Client: The target is a DUF2442 domain-containing protein from Saprospiraceae, possibly just one domain of it, and the binder is a nanobody.

Target sequence: MELIWLIKVEYVEDYKLKLFFNDNTIGIVDLRASFHGPIFEPLKEIEYFRKFKLNSWTVEWPNGADFSPEFLHSLAVQNKVELVNK

Starting nanobody: QVKLQESGGGLVQPGGSLRLSCASSVPISSFDAMGWYRQAPGKQRELVAGITREGPTPYADSVKGRFTISRDDAKNTVFLQMNSLTTEDTAVYYCNAIRYIYDKMYNYWGQGTQVTVSS

Modelled complex:
């Protein structure tokens, strides 16, 4: 049984967050392409996007929008693999 | 130097309760996360419950509804209340703390406390 969750989040730029997971995974993810559905529409405005907060499990926004830690982790891992090959 | 010391383990009958404590030599507010892991003989160590400054993370499915993690920042201590214990909860329980300094994760472990559930 393995639980994955965010323990630290930092704003980078634009719609990018640096995510730190409980399994020693660190990654910068670009969330611009992930704003699907009405609950995510406000996040397209950068000032609203920057209002993210870390709860005890994942990142969330004031309107209740969030992403699962597993989804965010998969994005962070994918970016690591892509950066290895120049 | 960071030291974590567990206490509160012991022998208990099925259906009983125990409360584990993990005392930290430094303020627990300095950690990004703390948690309890357990390891039964012949099994891999598993995360039981985690806690951050914002509160508990989701629990392992096997302990949901029976275990409660909590913290007391003034006492530099994290607790695990274990209720309705079964023999499958028999394990060594380890306190864990994590903090990131820049991009480097520092991971601290206690020595563990034995919990034995038997009739």

Where do they meet?

Consultant: At target strand residues including Ile7, Lys18, Phe20 and Ile26, and loop residues including Trp5, Ser56 and Trp57. Numbering is sequential along each chain, not an antibody scheme. All structures and binding effects here are computed, not measured.

Client: Is the P56G mutant a downgrade from the starting design?

Consultant: No, a predicted upgrade, and it carries forward. In the binder's CDR2, Gly56 only grazes target Asn55 and Ser56. The backbone hydrogen bond to Ser56 passes from binder Pro56 to Thr57, and binder Pro58 gains packing against target Trp5 and Ser56. Glycine's flexibility may let the loop settle.

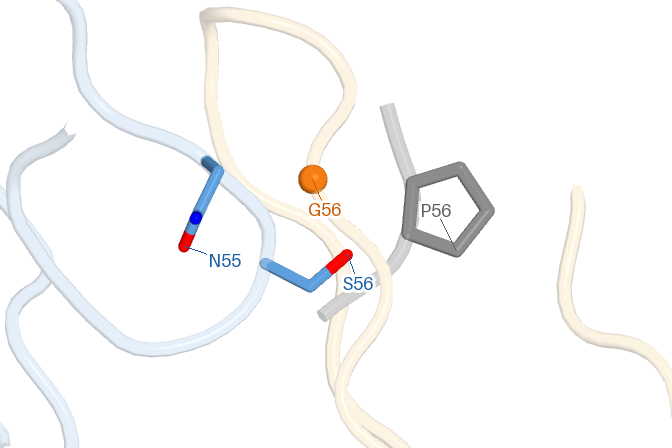
P56G beside target Asn55 and Ser56, with the old binder laid onto the new pose: old side chain gray, new orange, target blue. Each close-up shows one of several predicted models, with close polar atoms joined by dashes; the text counts only contacts that most of the models share.

Client: Claim: G50V binds better than the best design so far. Agree?

Consultant: Disagree; it is predicted to bind far worse, with no reliable pose. Gly50 in CDR2 brushes target Trp5, so there is probably no room for valine.

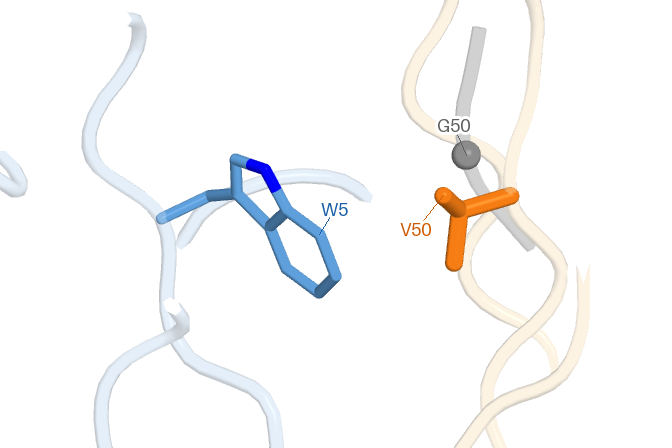
G50V beside target Trp5.

Client: Your verdict on T57K with Y100F: help, hindrance or neither?

Consultant: A predicted help, and both swaps stay. Binder Lys57 retains the backbone bond to target Ser56. In CDR3, Phe100 loses tyrosine's hydrogen bond to the target's Phe21 backbone but still packs against Ile7, Phe20 and Ile26, a greasy patch suited to a plain ring. Neither swap can take sole credit.

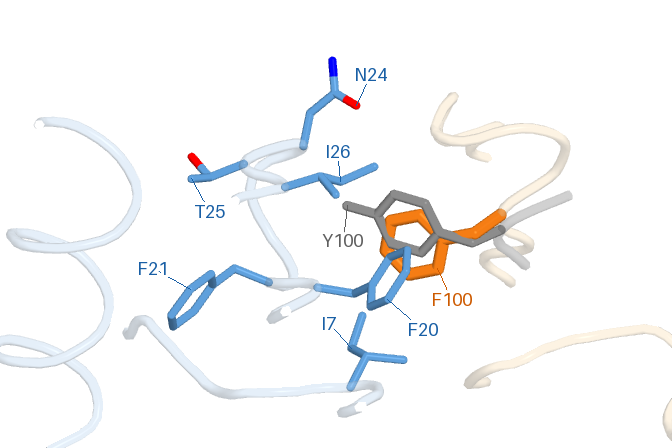
Y100F among target Ile7, Phe20, Phe21 and Ile26.

Client: Is combining A33F, P58V and Y59W a downgrade?

Consultant: No, a computed upgrade, and this becomes the best design so far. Phe33 in CDR1 meets target Trp5 and Ile7, as alanine did, but offers more hydrophobic surface. Binder Val58 holds target Trp5 and Trp57 while losing Ser56. Binder Trp59 packs against that Trp57, which tyrosine hardly reached. The gain belongs to the set.

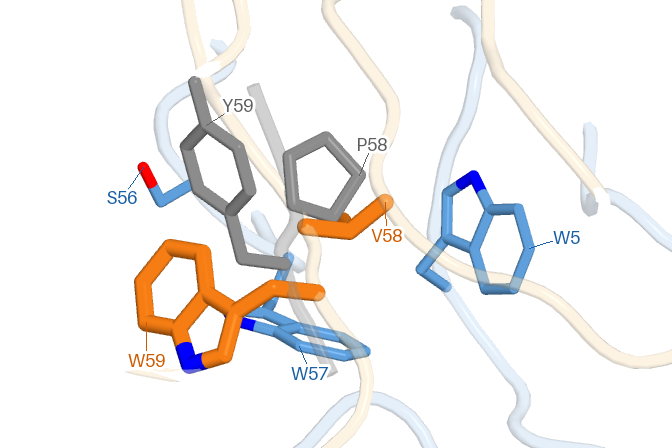
P58V and Y59W beside target Trp5, Ser56 and Trp57.

Client: Claim: F33I, V58I and D103E together improve binding.

Consultant: Disagree; the prediction is far worse, with no dependable pose. The swaps alter both binder side chains on target Trp5, plus CDR3's salt bridge to target Lys18. Losing the ring at 33 may matter, but this mutant cannot isolate it.

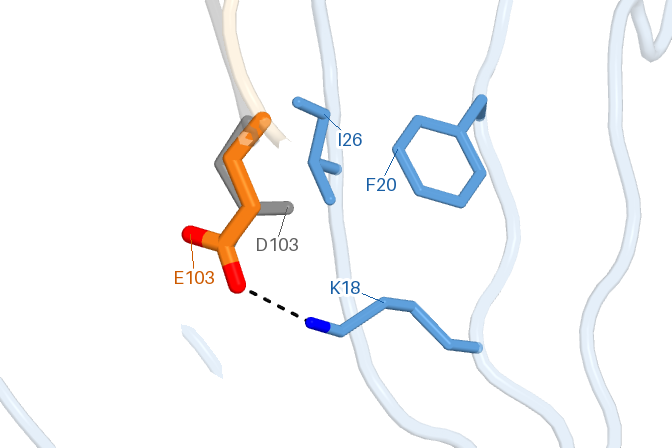
D103E near target Lys18, Phe20 and Ile26.

Client: How would you judge G56K with F100Y?

Consultant: A large predicted hindrance, leaving the pose uncertain. Tyrosine at binder position 100 packed against the target in earlier designs, so I suspect lysine, which adds bulk and charge beside target Asn55 and Ser56.

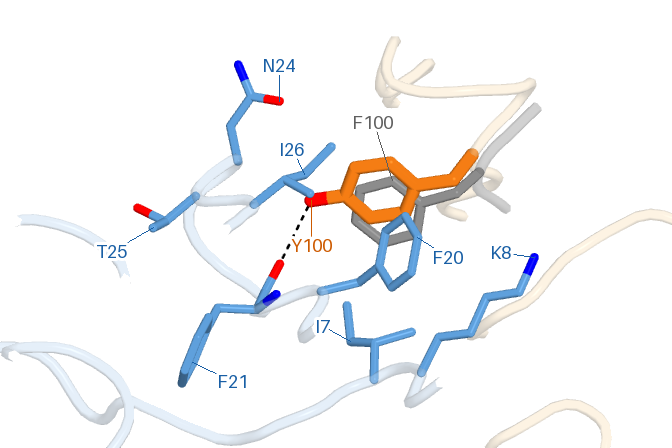
F100Y among target Ile7, Phe20, Phe21 and Ile26.

Client: Should I count I98L with F100D as a downgrade?

Consultant: Yes, a steep one in the model, and no convincing pose emerges. Binder Ile98 and Phe100 both rest on target Ile7. Putting aspartate's charge against that hydrophobic patch is probably costly.

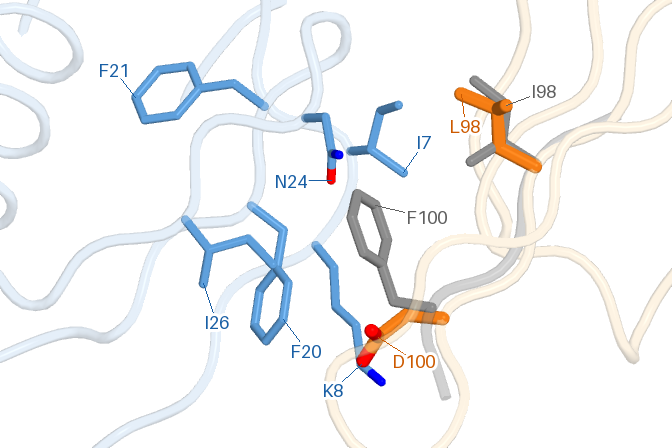
I98L and F100D near target Ile7, Phe20 and Ile26, with the mutant laid onto the earlier design's pose.

Client: Claim: G56L, K57L and D103L make a better binder.

Consultant: Disagree; expect much weaker binding, with no settled pose. Leucine at 103 cannot form the salt bridge to target Lys18, and the CDR2 leucines may disturb the backbone bond to target Ser56.

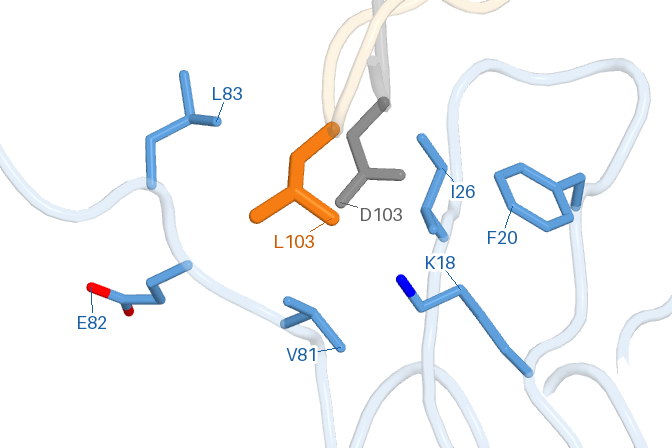
D103L near target Lys18, Phe20 and Ile26.

Client: Do E54M, V58L and F100I help or hinder?

Consultant: They hinder greatly, by prediction, and the pose shifts. Binder Met54 loses glutamate's contact with target Leu54. Binder Ile100 gains target Lys8 but loses Ile26. Although binder Leu58 still packs against target Trp5 and Trp57, its neighbour Trp59 lets go of the latter. New CDR3 contacts with target Asn24 and Ile26 apparently cannot compensate.

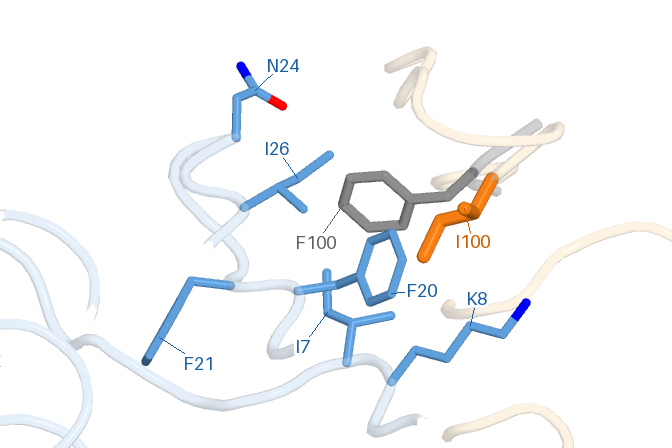
F100I among target Ile7, Lys8, Phe20 and Ile26.

Client: Is D32N alone a downgrade?

Consultant: Yes, a large predicted one. Asp32 in CDR1 only skims target Ile7 and Lys8, while asparagine packs against Ile7, so contacts don't explain the loss. Perhaps the negative charge near Lys8 matters.

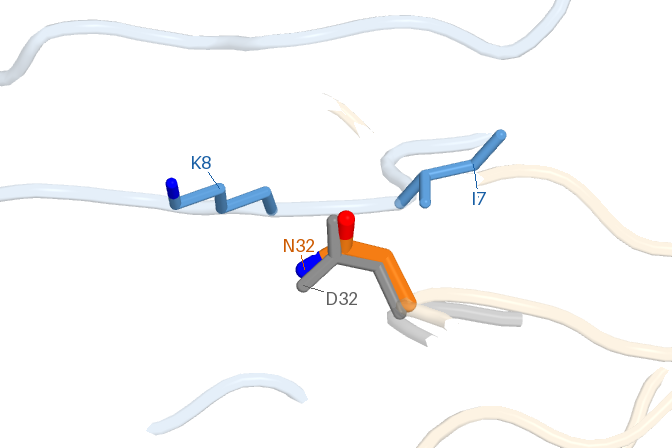
D32N beside target Ile7 and Lys8.

Client: Claim: F33A with K57I binds better.

Consultant: Disagree; it is modelled as far worse. Binder Ala33 still touches target Trp5 and Ile7, and binder Ile57 keeps the backbone bond. But binder Trp59 loses target Trp57, and a new salt bridge from binder Asp32 to target Lys8 brings no rescue. Alanine probably fills less of the space, though the swaps aren't separated.

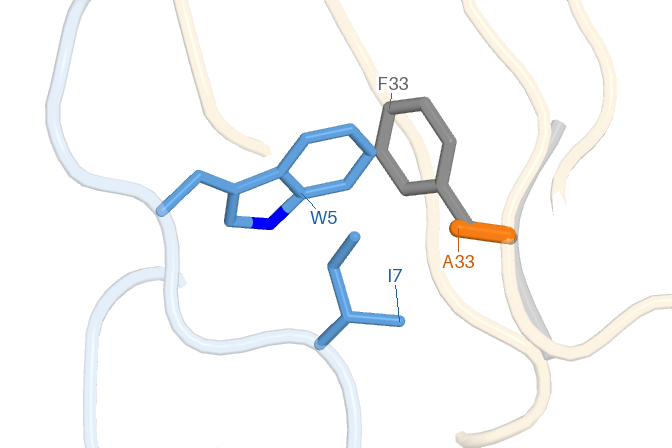
F33A beside target Trp5 and Ile7.

Client: And your verdict on D103E by itself?

Consultant: Neither help nor hindrance in the prediction, so aspartate stays. Glutamate preserves the salt bridge to target Lys18 and adds packing against Lys18 and Ile26. Either acid seems to serve, which points to F33I or V58I in the earlier triple mutant.

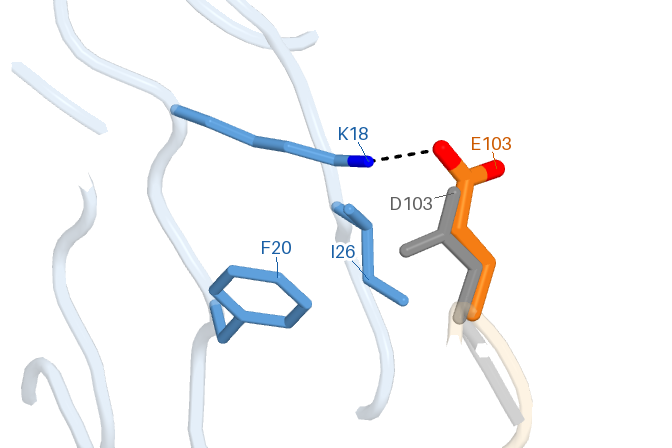
D103E beside target Lys18, Phe20 and Ile26.

Client: Would F33V be a downgrade?

Consultant: Yes, a severe one by computation, with no trustworthy pose. This single swap shows that binder Phe33 matters here. Its flat ring probably fits against target Trp5 and Ile7 in a way that branched valine cannot.

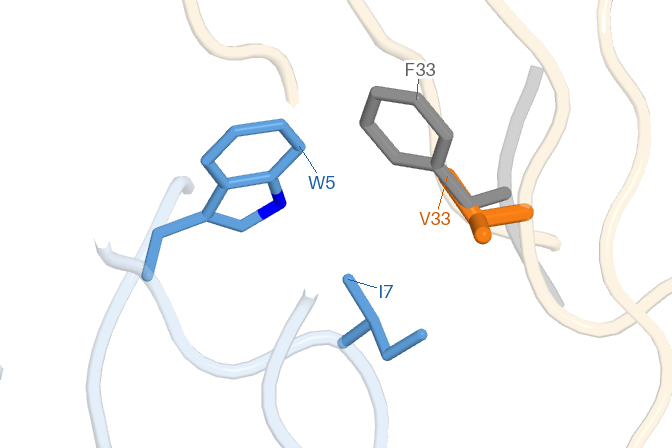
F33V beside target Trp5 and Ile7.

Client: Claim: F33Y, F100V and D103S improve on the best design so far.

Consultant: Disagree; predicted binding is far poorer and the pose unresolved. The swaps add a hydroxyl by target Trp5, shrink the side chain on target Phe20 and remove the charge facing target Lys18. Any could be responsible.

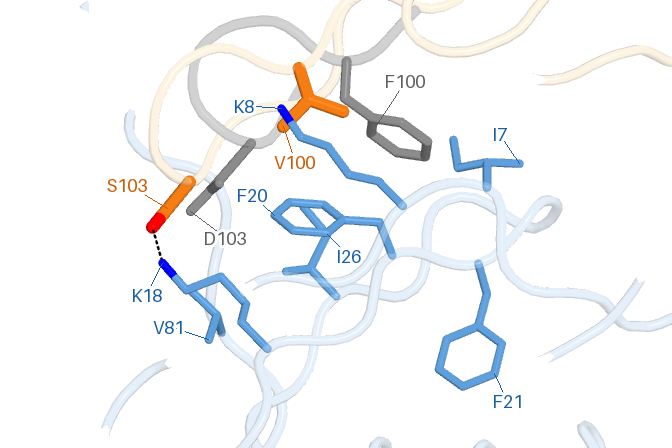
F100V and D103S near target Ile7, Lys18, Phe20 and Ile26.

Client: G56N with I98L: help, hindrance or neither?

Consultant: A major hindrance, the model predicts. Binder Asn56 hydrogen-bonds to the target's Leu54 backbone and packs against Asn55 and Ser56, while binder Leu98 retains target Ile7. Yet binder Trp59 again loses target Trp57. The added contacts may come at the expense of CDR2's fit.

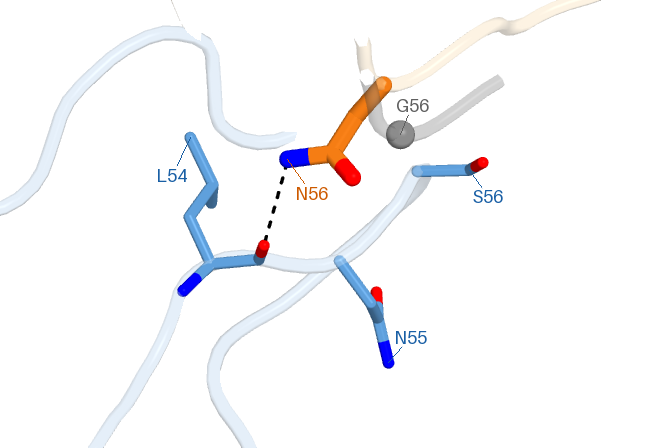
G56N beside target Leu54, Asn55 and Ser56.

Client: Is the F33W, F100M and M105L mutant a downgrade?

Consultant: Yes, a large predicted one, without a credible pose. Tryptophan may crowd target Trp5, methionine lacks the ring that lay on target Phe20, and leucine replaces the CDR3 methionine against target Asn24. Their effects can't be untangled.

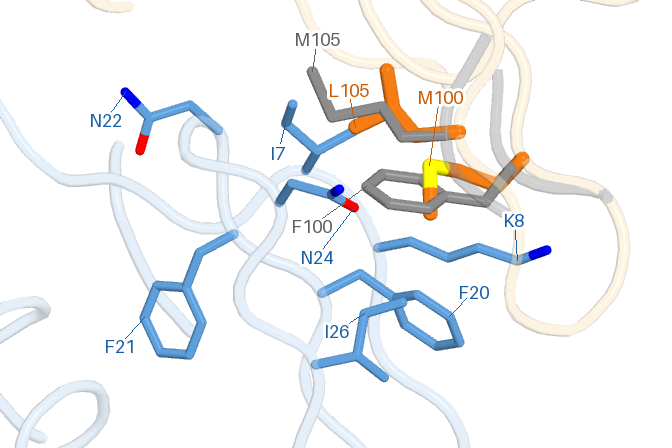
F100M and M105L near target Ile7, Phe20, Asn24 and Ile26, with the mutant laid onto the earlier design's pose.

Client: Which design comes out best overall?

Consultant: The one carrying A33F, P56G, T57K, P58V, Y59W and Y100F. It is predicted to bind far better than the start, with a confidently modelled interface.

Final sequence: QVKLQESGGGLVQPGGSLRLSCASSVPISSFDFMGWYRQAPGKQRELVAGITREGGKVWADSVKGRFTISRDDAKNTVFLQMNSLTTEDTAVYYCNAIRFIYDKMYNYWGQGTQVTVSS

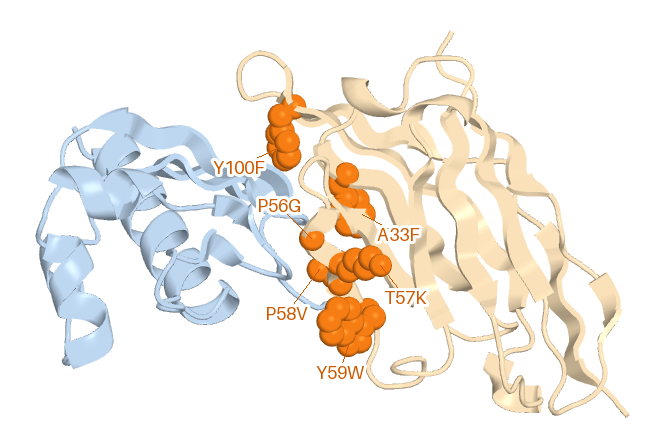
The final complex, target pale blue and binder pale orange, with side chains that differ from the start as orange spheres.

Client: So what does this target want from a binder?

Consultant: The predictions favor hydrophobic packing supported by acidic residues. The binder's Phe33 covers target Trp5 and Ile7, its Phe100 lies on Ile7, Phe20 and Ile26, and its Ile98 adds to the cover on Ile7. Binder Val58 and Trp59 meet target Trp57, while binder position 57 bonds to target Ser56 through its backbone. The predictions also favor glycine at binder positions 50 and 56, aspartate at 32, and either acid at 103, facing target Lys18.

The clearest things to avoid are valine at binder position 33 or 50 and asparagine at 32, each predicted to be costly alone. Replacing the binder's Gly56 or Phe100, or removing the acid at 103, also looks unfavorable, though that evidence comes only from combined swaps.